Exposed nonpolar side chains lay among charged and polar groups on the strands and loops of this site, so a binder had to cover the former without stranding the latter. The target was a DUF4138 domain-containing protein from Flavobacteriales, and the starting design was a helical minibinder of 90 residues.

Target sequence: MKAIVLSYLLMTSFGLMAQIKRKDLGRYEGTVPAYKINIGQELLTVQASPISVDLNKENILLKIGSREYTSTYQVKKLERRRYEILVRVPYSDLKESFSLNGKRKEMIRKGIFPQPDCKLKKGL

Starting design: DKEQIRKLIKVIKRFIKKIEKNGGKDAKKLIEDFAEELSKKFPGYKKLVFMIIEIVFDFFDRHSDNIKKGNEKVKKFLEKIIEKLEKELQ

This is the structural model for those sequences.
């Protein structure tokens, strides 16, 4: 019985999934802007934090301030060297979305309310 | 609905007591356990739970050199969240 043939078909289908070109992988850095939260009678400020994304073939390492986590990610190719990257937030079903423009060497992290969006640039 | 809000308040109050008793050792683990419990028990409140967790981590990160001050900021924030939740029970 030919489970091997099915395995080859699955591997071929998996290989047709969107992939990020090697030259678009790497480290992207920026700053999450400060923002304010109204909590009844008090206005709390969440201060600006450094953010870095280390984007590899199979994993993404996200660091915000002193917090970091590594995850697999999903990729949707929008056009040549433009990608949408989805990363599951730890301890949640929510997903973070990153817009990657390889030609501009830029990444935009879409904030999850109340967080602002932030722009990251590819490092050297 | 109101029963879930009461349960959420109880979990938050329990966490406040834990950080009051723990002078910063294992603070990251306490926050991770809190985040896991909130996410698991309150799937209907995903956005609120996410906001709470992110702000708690942010205060912890900013005050890593002064854990007492960080805990006080977290406590004040969570007490305001509890106050808003208690108003929903009226």
């Amino acid at each position: 019985m030919k489970a091997i043939v099915l395995s080859y078909l699955l591997m071929t289908s998996f290989g047709l999934m969107a992939q990020i070109k090697r030259k678009d992988l790497g480290r992207y850095e920026g700053t999450v802007p400060a923002y304010k939260i109204n909590i009844g009678q008090e206005l709390l400020t969440v201060q600006a934090s450094p953010i870095s994304v280390d984007l590899n073939k199979e994993n993404i390492l996200l660091k915000i301030g002193s917090r970091e986590y590594t995850s697999t990610y999903q990729v949707k190719k929008l056009e040549r060297r433009r990608y949408e990257i989805l990363v599951r937030v730890p301890y949640s079903d929510l997903k973070e979305s990153f817009s990657l423009n390889g030609k501009r060497k830029e990444m935009i992290r879409k904030g999850i309310f109340p967080q602002p969006d932030c722009k990251l640039k590819k490092g050297l | 609905d109101k029963e879930q809000i009461r349960k959420l308040i109880k979990v938050i109050k329990r966490f406040i007591k834990k950080i009051e008793k723990n002078g910063g050792k294992d603070a990251k683990k306490l926050i991770e356990d809190f985040a896991e419990e909130l996410s698991k028990k309150f799937p209907g409140y995903k956005k609120l739970v996410f906001m709470i967790i992110e702000i708690v981590f942010d205060f912890f990160d900013r005050h890593s050199d002064n854990i007492k001050k960080g805990n006080e900021k977290v406590k004040k924030f969570l007490e305001k969240i509890i106050e808003k939740l208690e108003k929903e029970l009226q």

All structures and outcomes here were predicted, and none was measured. Each candidate carried substitutions in the binder and was compared with the working design, the best up to that point.

## Candidate 1

Helix 2 received p.Glu32Asp and p.Glu36His, where Glu32 had rested against target Tyr91 and Glu36 had grazed it. The candidate scored level with the starting design and was set aside. Neither new residue kept a steady contact, suggesting that these glutamates contributed little.

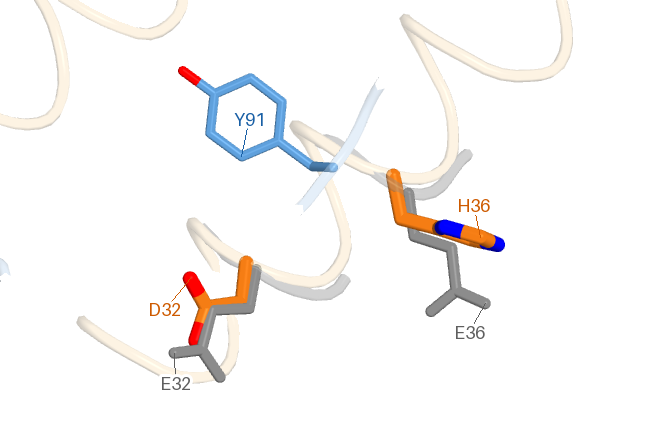
Substitutions p.Glu32Asp and p.Glu36His near target Tyr91, with old side chains gray, new ones orange and target residues blue. Here and below, any dashes link polar atoms that lie close in one sampled model; the discussion ignores those that don't recur across predictions.

## Candidate 2

In helix 3, p.Ile55Val and p.Phe57Tyr replaced residues lying against target Ile37 and Arg67, respectively. Predicted affinity was essentially unchanged, and neither was kept. Valine met target Leu44 instead, while tyrosine stayed on Arg67, apparently an even exchange.

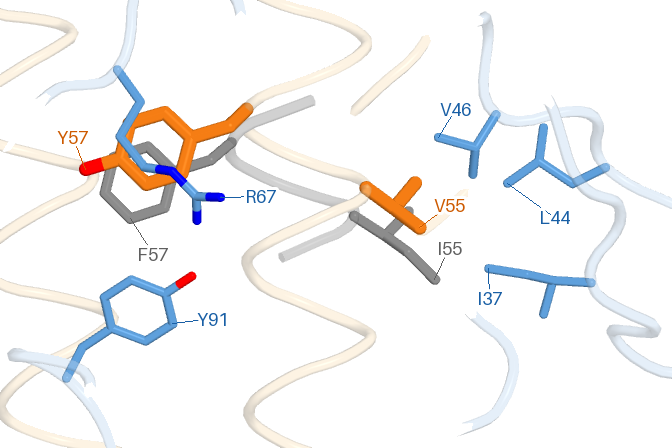
Substitutions p.Ile55Val and p.Phe57Tyr with target Ile37, Leu44 and Arg67.

## Candidate 3

Substitutions p.Glu36Lys and p.Ser39Gly both bordered target Tyr91. Glu36 had brushed it, whereas Ser39 had packed against it and hydrogen-bonded to its backbone. This was a better predicted binder and became the working design. Both new residues only skimmed Tyr91, so the contacts did not explain the gain.

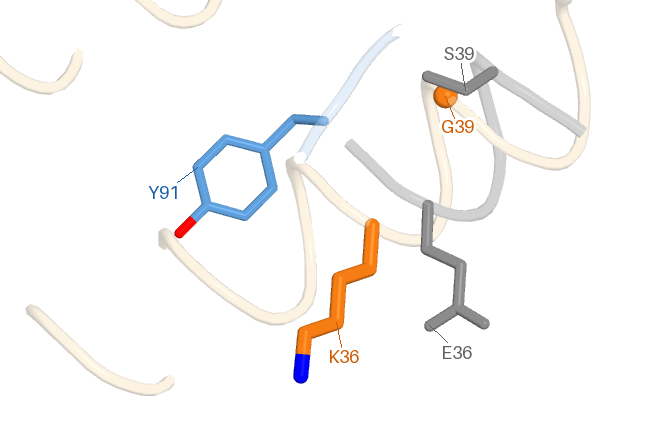
Substitutions p.Glu36Lys and p.Ser39Gly beside target Tyr91.

## Candidate 4

With p.Lys40Leu, helix 2 lost a lysine that had no consistent target partner. The candidate was far less likely to bind, by the model, and was discarded. It could not be placed reliably on the target, leaving the cause unclear.

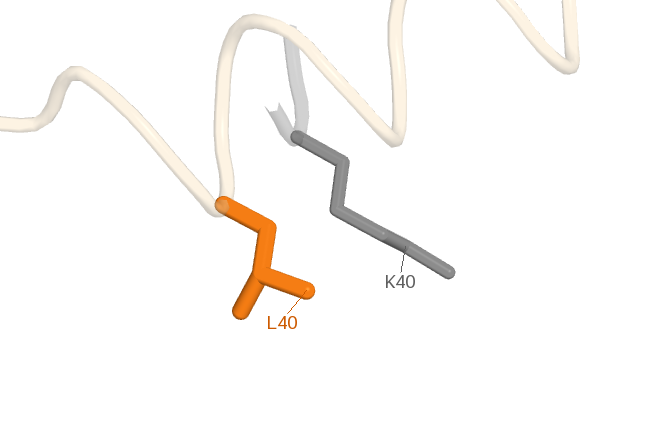
Substitution p.Lys40Leu, with no target residue close enough to draw.

## Candidate 5

Helix 3 took p.Asp61Val and p.Arg62Lys. Asp61 had hydrogen-bonded to the side chain and backbone of target Ser66, and Arg62 had leaned on target Gln47. The pair was expected to reduce affinity sharply and was rejected. No dependable binding arrangement emerged. Valine's side chain cannot hydrogen-bond, a plausible cause, although the substitutions were not separated.

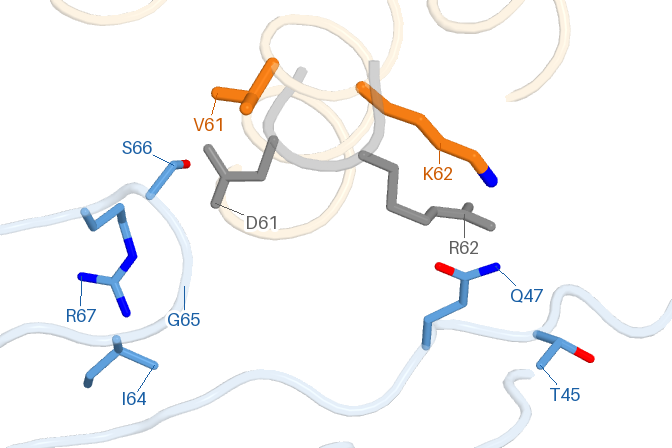
Substitutions p.Asp61Val and p.Arg62Lys near target Gln47 and Ser66.

## Candidate 6

Lys47 of helix 3, in marginal contact with target Leu94, underwent p.Lys47Tyr. The result scored alongside the working design, which stood. The ring settled against target Leu94 and Ile112, but this extra packing brought no evident benefit.

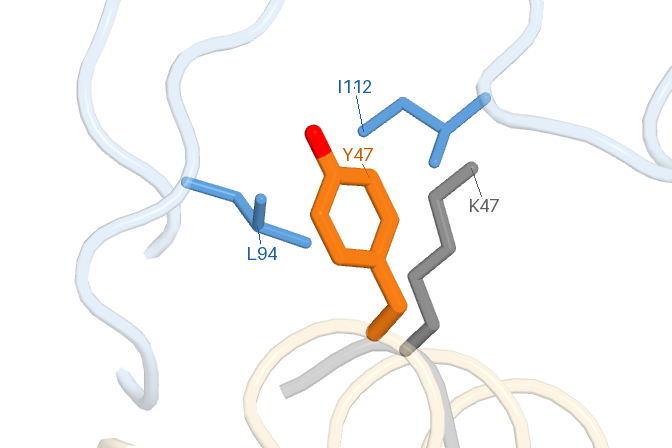
Substitution p.Lys47Tyr with target Leu94 and Ile112.

## Candidate 7

In helix 4, p.Phe77Leu replaced a ring spanning target Ile39 and Leu44. This made a poorer predicted binder, so Phe77 stayed. Leucine reached only Leu44 and probably covered this nonpolar patch less fully.

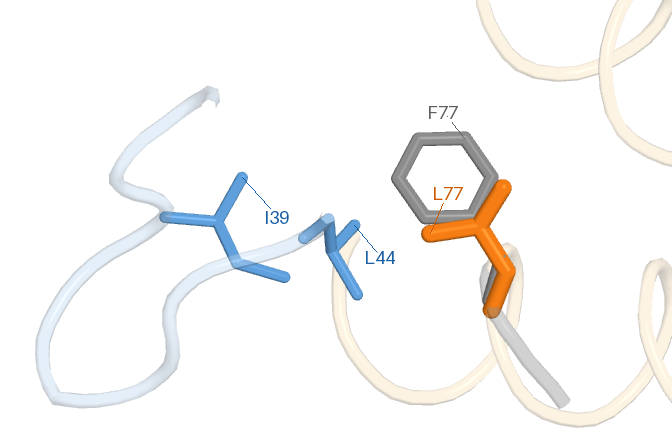
Substitution p.Phe77Leu with target Ile39 and Leu44.

## Candidate 8

Substitution p.Met51Phe altered a helix 3 residue resting on target Ile37. It was expected to enhance affinity and was adopted. Phenylalanine kept Ile37 and added target Tyr35, Ile112, Pro114 and Gln115, suggesting that a broad, rigid ring filled this hollow better than a flexible chain. Binder Lys46 and Lys47 also gained backbone-mediated hydrogen bonds with target Ser92 and Phe113, respectively.

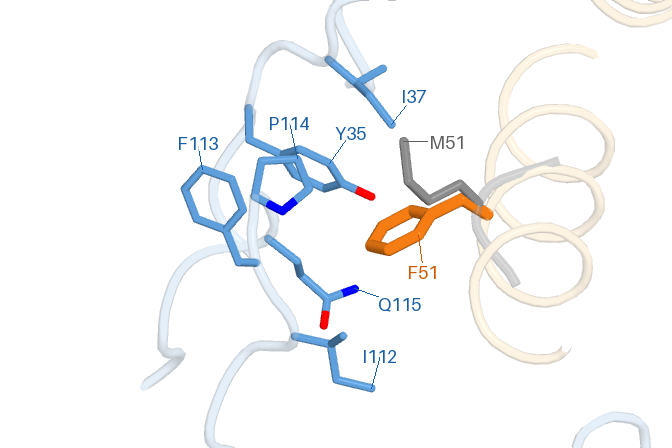
Substitution p.Met51Phe among target Tyr35, Ile37, Ile112, Pro114 and Gln115.

## Candidate 9

Here p.Ala35Glu in helix 2 accompanied p.Phe57Tyr. Ala35 had lain against target Tyr91, and Phe57 against target Arg67. The candidate scored above the working design and replaced it. Glu35 formed a salt bridge with Arg67 as binder Glu54 lost its own, while Tyr57 preserved the ring contact. The new charge pairing may have helped, but it was not tested alone.

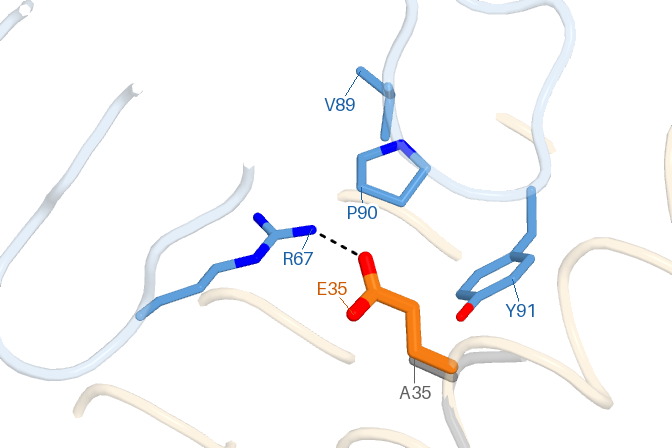
Substitution p.Ala35Glu near target Arg67 and Tyr91.

## Candidate 10

Substitution p.Lys40Leu returned, now with p.Phe50Tyr in helix 3. Lys40 had been grazing target Tyr91, and Phe50 had sat among target Val89, Leu94, Glu96 and Ile112. By the model, this candidate was more likely to bind, and both substitutions were carried forward.

Leu40 packed against Tyr91. Tyr50 retained the nonpolar contacts and hydrogen-bonded to target Glu96, Arg109 and Gln115, so its hydroxyl plausibly satisfied the pocket's polar rim. Credit could not be divided, and the contrast with candidate 4 suggested that Leu40's effect depended on the surrounding sequence.

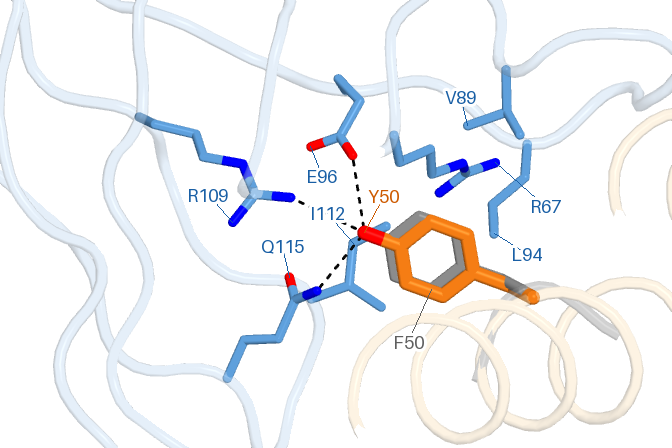
Substitution p.Phe50Tyr among target Val89, Leu94, Glu96, Arg109, Ile112 and Gln115.

## Candidate 11

Helices 3 and 4 received p.Glu54Met and p.Ile67Leu, respectively. Glu54 had hydrogen-bonded to target Tyr35 and Gln115, while Ile67 had no lasting contact. Predicted affinity hardly moved, and the pair was dropped. Leu67 remained unengaged, and Met54 packed against target Ile64, perhaps offsetting the lost hydrogen bonds.

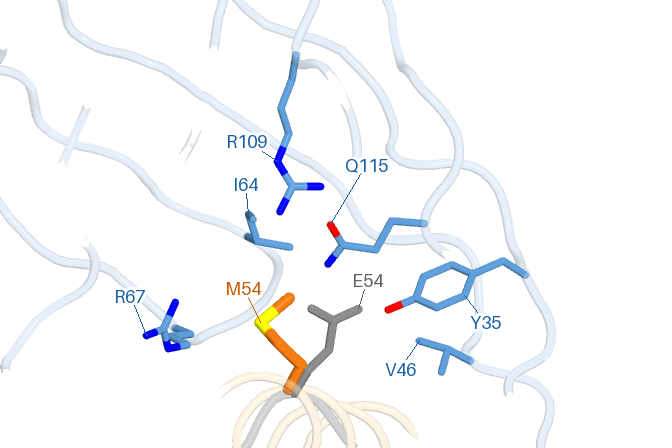
Substitution p.Glu54Met near target Tyr35, Ile64 and Gln115.

## Candidate 12

Substitution p.Arg62Ala removed a side chain that lay on target Gln47, at a position hydrogen-bonded to the backbone of target Thr45. The candidate was a comparable predicted binder and was not retained. Alanine scarcely reached Gln47, implying that the arginine was dispensable and pointing to Asp61 as the likelier loss in candidate 5.

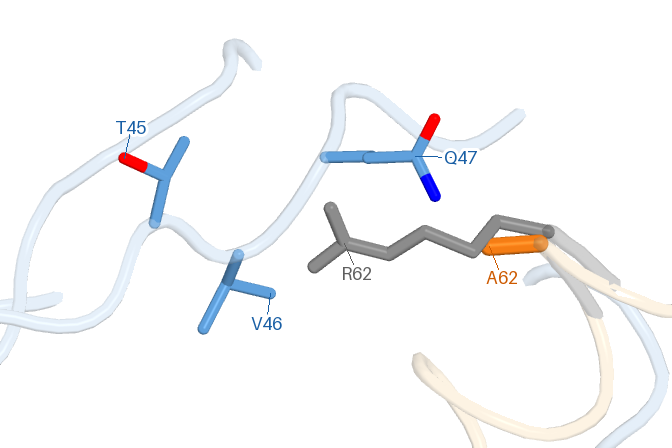
Substitution p.Arg62Ala beside target Thr45 and Gln47.

## Candidate 13

Helix 3 acquired p.Leu48Tyr and p.Tyr50Asp. Leu48 had touched target Ile39, and Tyr50 had occupied the pocket around target Val89, Leu94 and Ile112. Scoring far below the working design, the candidate was abandoned. Its placement on the target was uncertain. Aspartate would put a charge among nonpolar groups and near target Glu96, although crowding by Tyr48 could also have contributed.

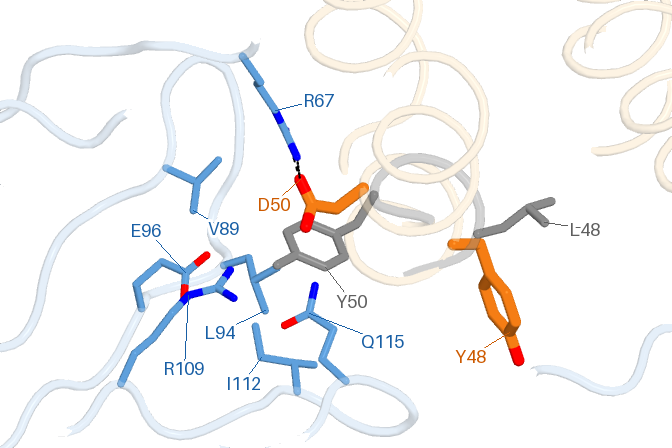
Substitutions p.Leu48Tyr and p.Tyr50Asp, with target Val89, Leu94, Glu96 and Ile112.

## Candidate 14

This candidate combined p.Phe51Tyr with p.Ile55Leu. Phe51 had filled the hollow between target Tyr35, Ile37 and Pro114, and Ile55 had covered target Ile39 and Leu44. The combination was expected to reduce affinity and was rejected. Tyr51 hydrogen-bonded to the backbone of target Phe113 but lost Tyr35, Ile112 and Gln115, while Leu55 shifted to target Ile37 and Val46. The hydroxyl may have displaced the ring, though either substitution could have been responsible.

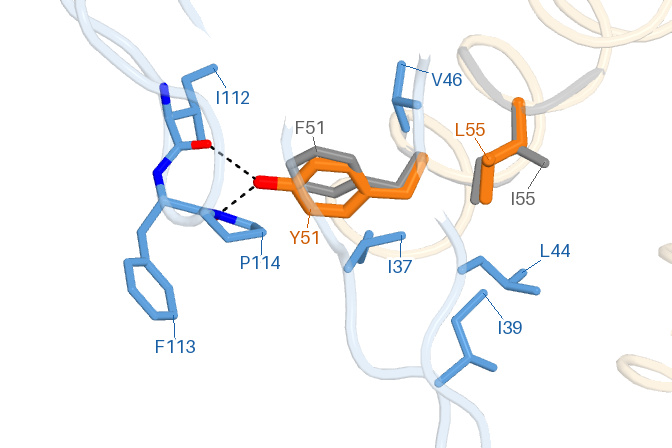
Substitutions p.Phe51Tyr and p.Ile55Leu with target Ile37, Val46, Phe113 and Pro114.

## Candidate 15

Substitutions p.Lys36Ala and p.Asp61Gly replaced a lysine resting on target Tyr91 and the aspartate hydrogen-bonded to target Ser66. A much poorer predicted binder resulted, and neither was kept. Ala36 still met Tyr91, but Gly61 hardly reached Ser66, and binder Asp58 lost hold of target Val46 and Gln47. Together with candidate 5, this suggested that Asp61 anchored this end of helix 3.

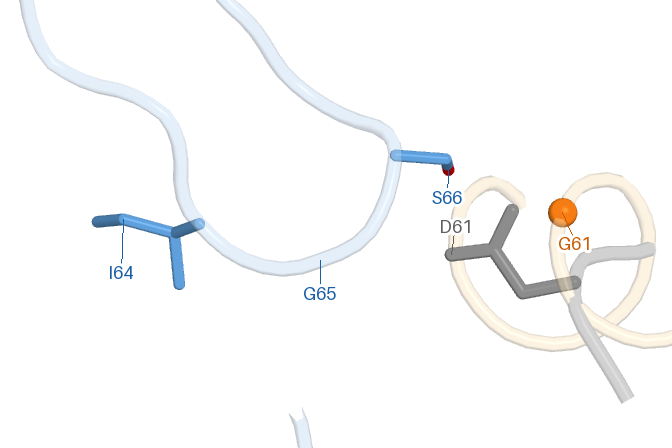
Substitution p.Asp61Gly near target Ile64, Gly65 and Ser66.

## Candidate 16

Helix 3 took p.Lys46Pro and p.Tyr57Phe. Lys46 had skirted target Ser92, Asp93 and Leu94, and Tyr57 had lain against target Arg67. The candidate was about as likely to bind, by the model, and the working design stood. Proline packed against Leu94, probably tolerated because it lay near the start of the helix. Phenylalanine kept Arg67, again suggesting that the hydroxyl there mattered little.

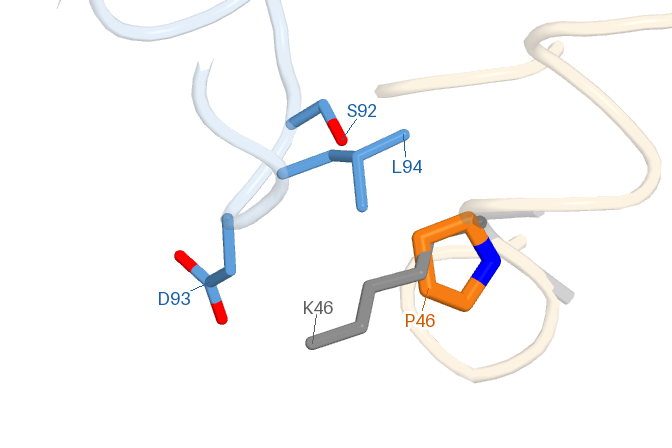
Substitution p.Lys46Pro beside target Ser92, Asp93 and Leu94.

## Candidate 17

In helix 4, p.Lys84Leu replaced a lysine lightly touching target Gln41. No change in affinity was expected, and it was not adopted. Leucine met target Ile39 and Gly40, but binder Ile55 lost Ile39, so packing was perhaps merely redistributed.

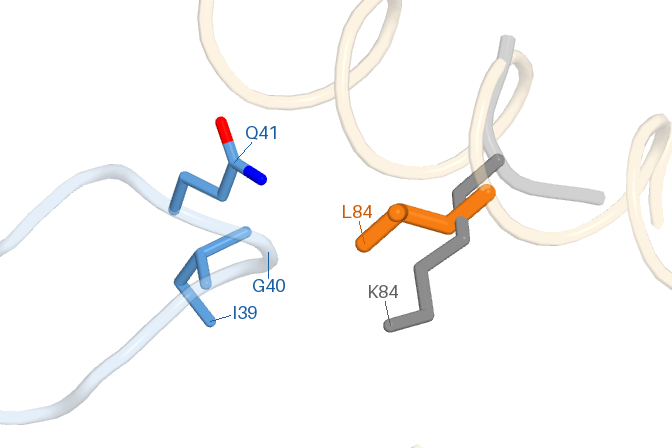
Substitution p.Lys84Leu with target Ile39, Gly40 and Gln41.

## The design and the site

Candidate 10 was the best overall and a far better predicted binder than the starting design, with a confidently modelled interface. It carried p.Ala35Glu, p.Glu36Lys, p.Ser39Gly, p.Lys40Leu, p.Phe50Tyr, p.Met51Phe and p.Phe57Tyr.

Final design: DKEQIRKLIKVIKRFIKKIEKNGGKDAKKLIEDFEKELGLKFPGYKKLVYFIIEIVYDFFDRHSDNIKKGNEKVKKFLEKIIEKLEKELQ

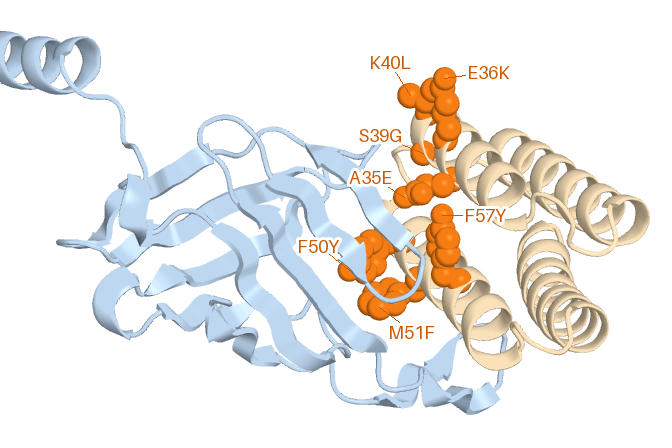
The final complex, with target pale blue, binder pale orange and side chains differing from the start as orange spheres.

The predictions favored an aromatic center on helix 3: Tyr50 between target Val89, Leu94 and Ile112, with polar partners for its hydroxyl, and Phe51 against target Tyr35, Ile37 and Pro114. Around it, they favored a hydrogen-bonding Asp61 at target Ser66, a large nonpolar Phe77 over target Leu44, and an acidic Glu35 plus either ring at position 57 for target Arg67. Binder Lys36 and Leu40 covered target Tyr91, although introducing Leu40 alone had been strongly disfavored in an earlier sequence.

Added nonpolar contacts from binder positions 46, 47 and 84 brought no predicted gain, and positions 54 and 62 tolerated change. The predictions argued against shrinking Phe77 and, with less certainty because these came in paired substitutions, against removing Asp61, placing a charge at position 50 or adding a hydroxyl at position 51.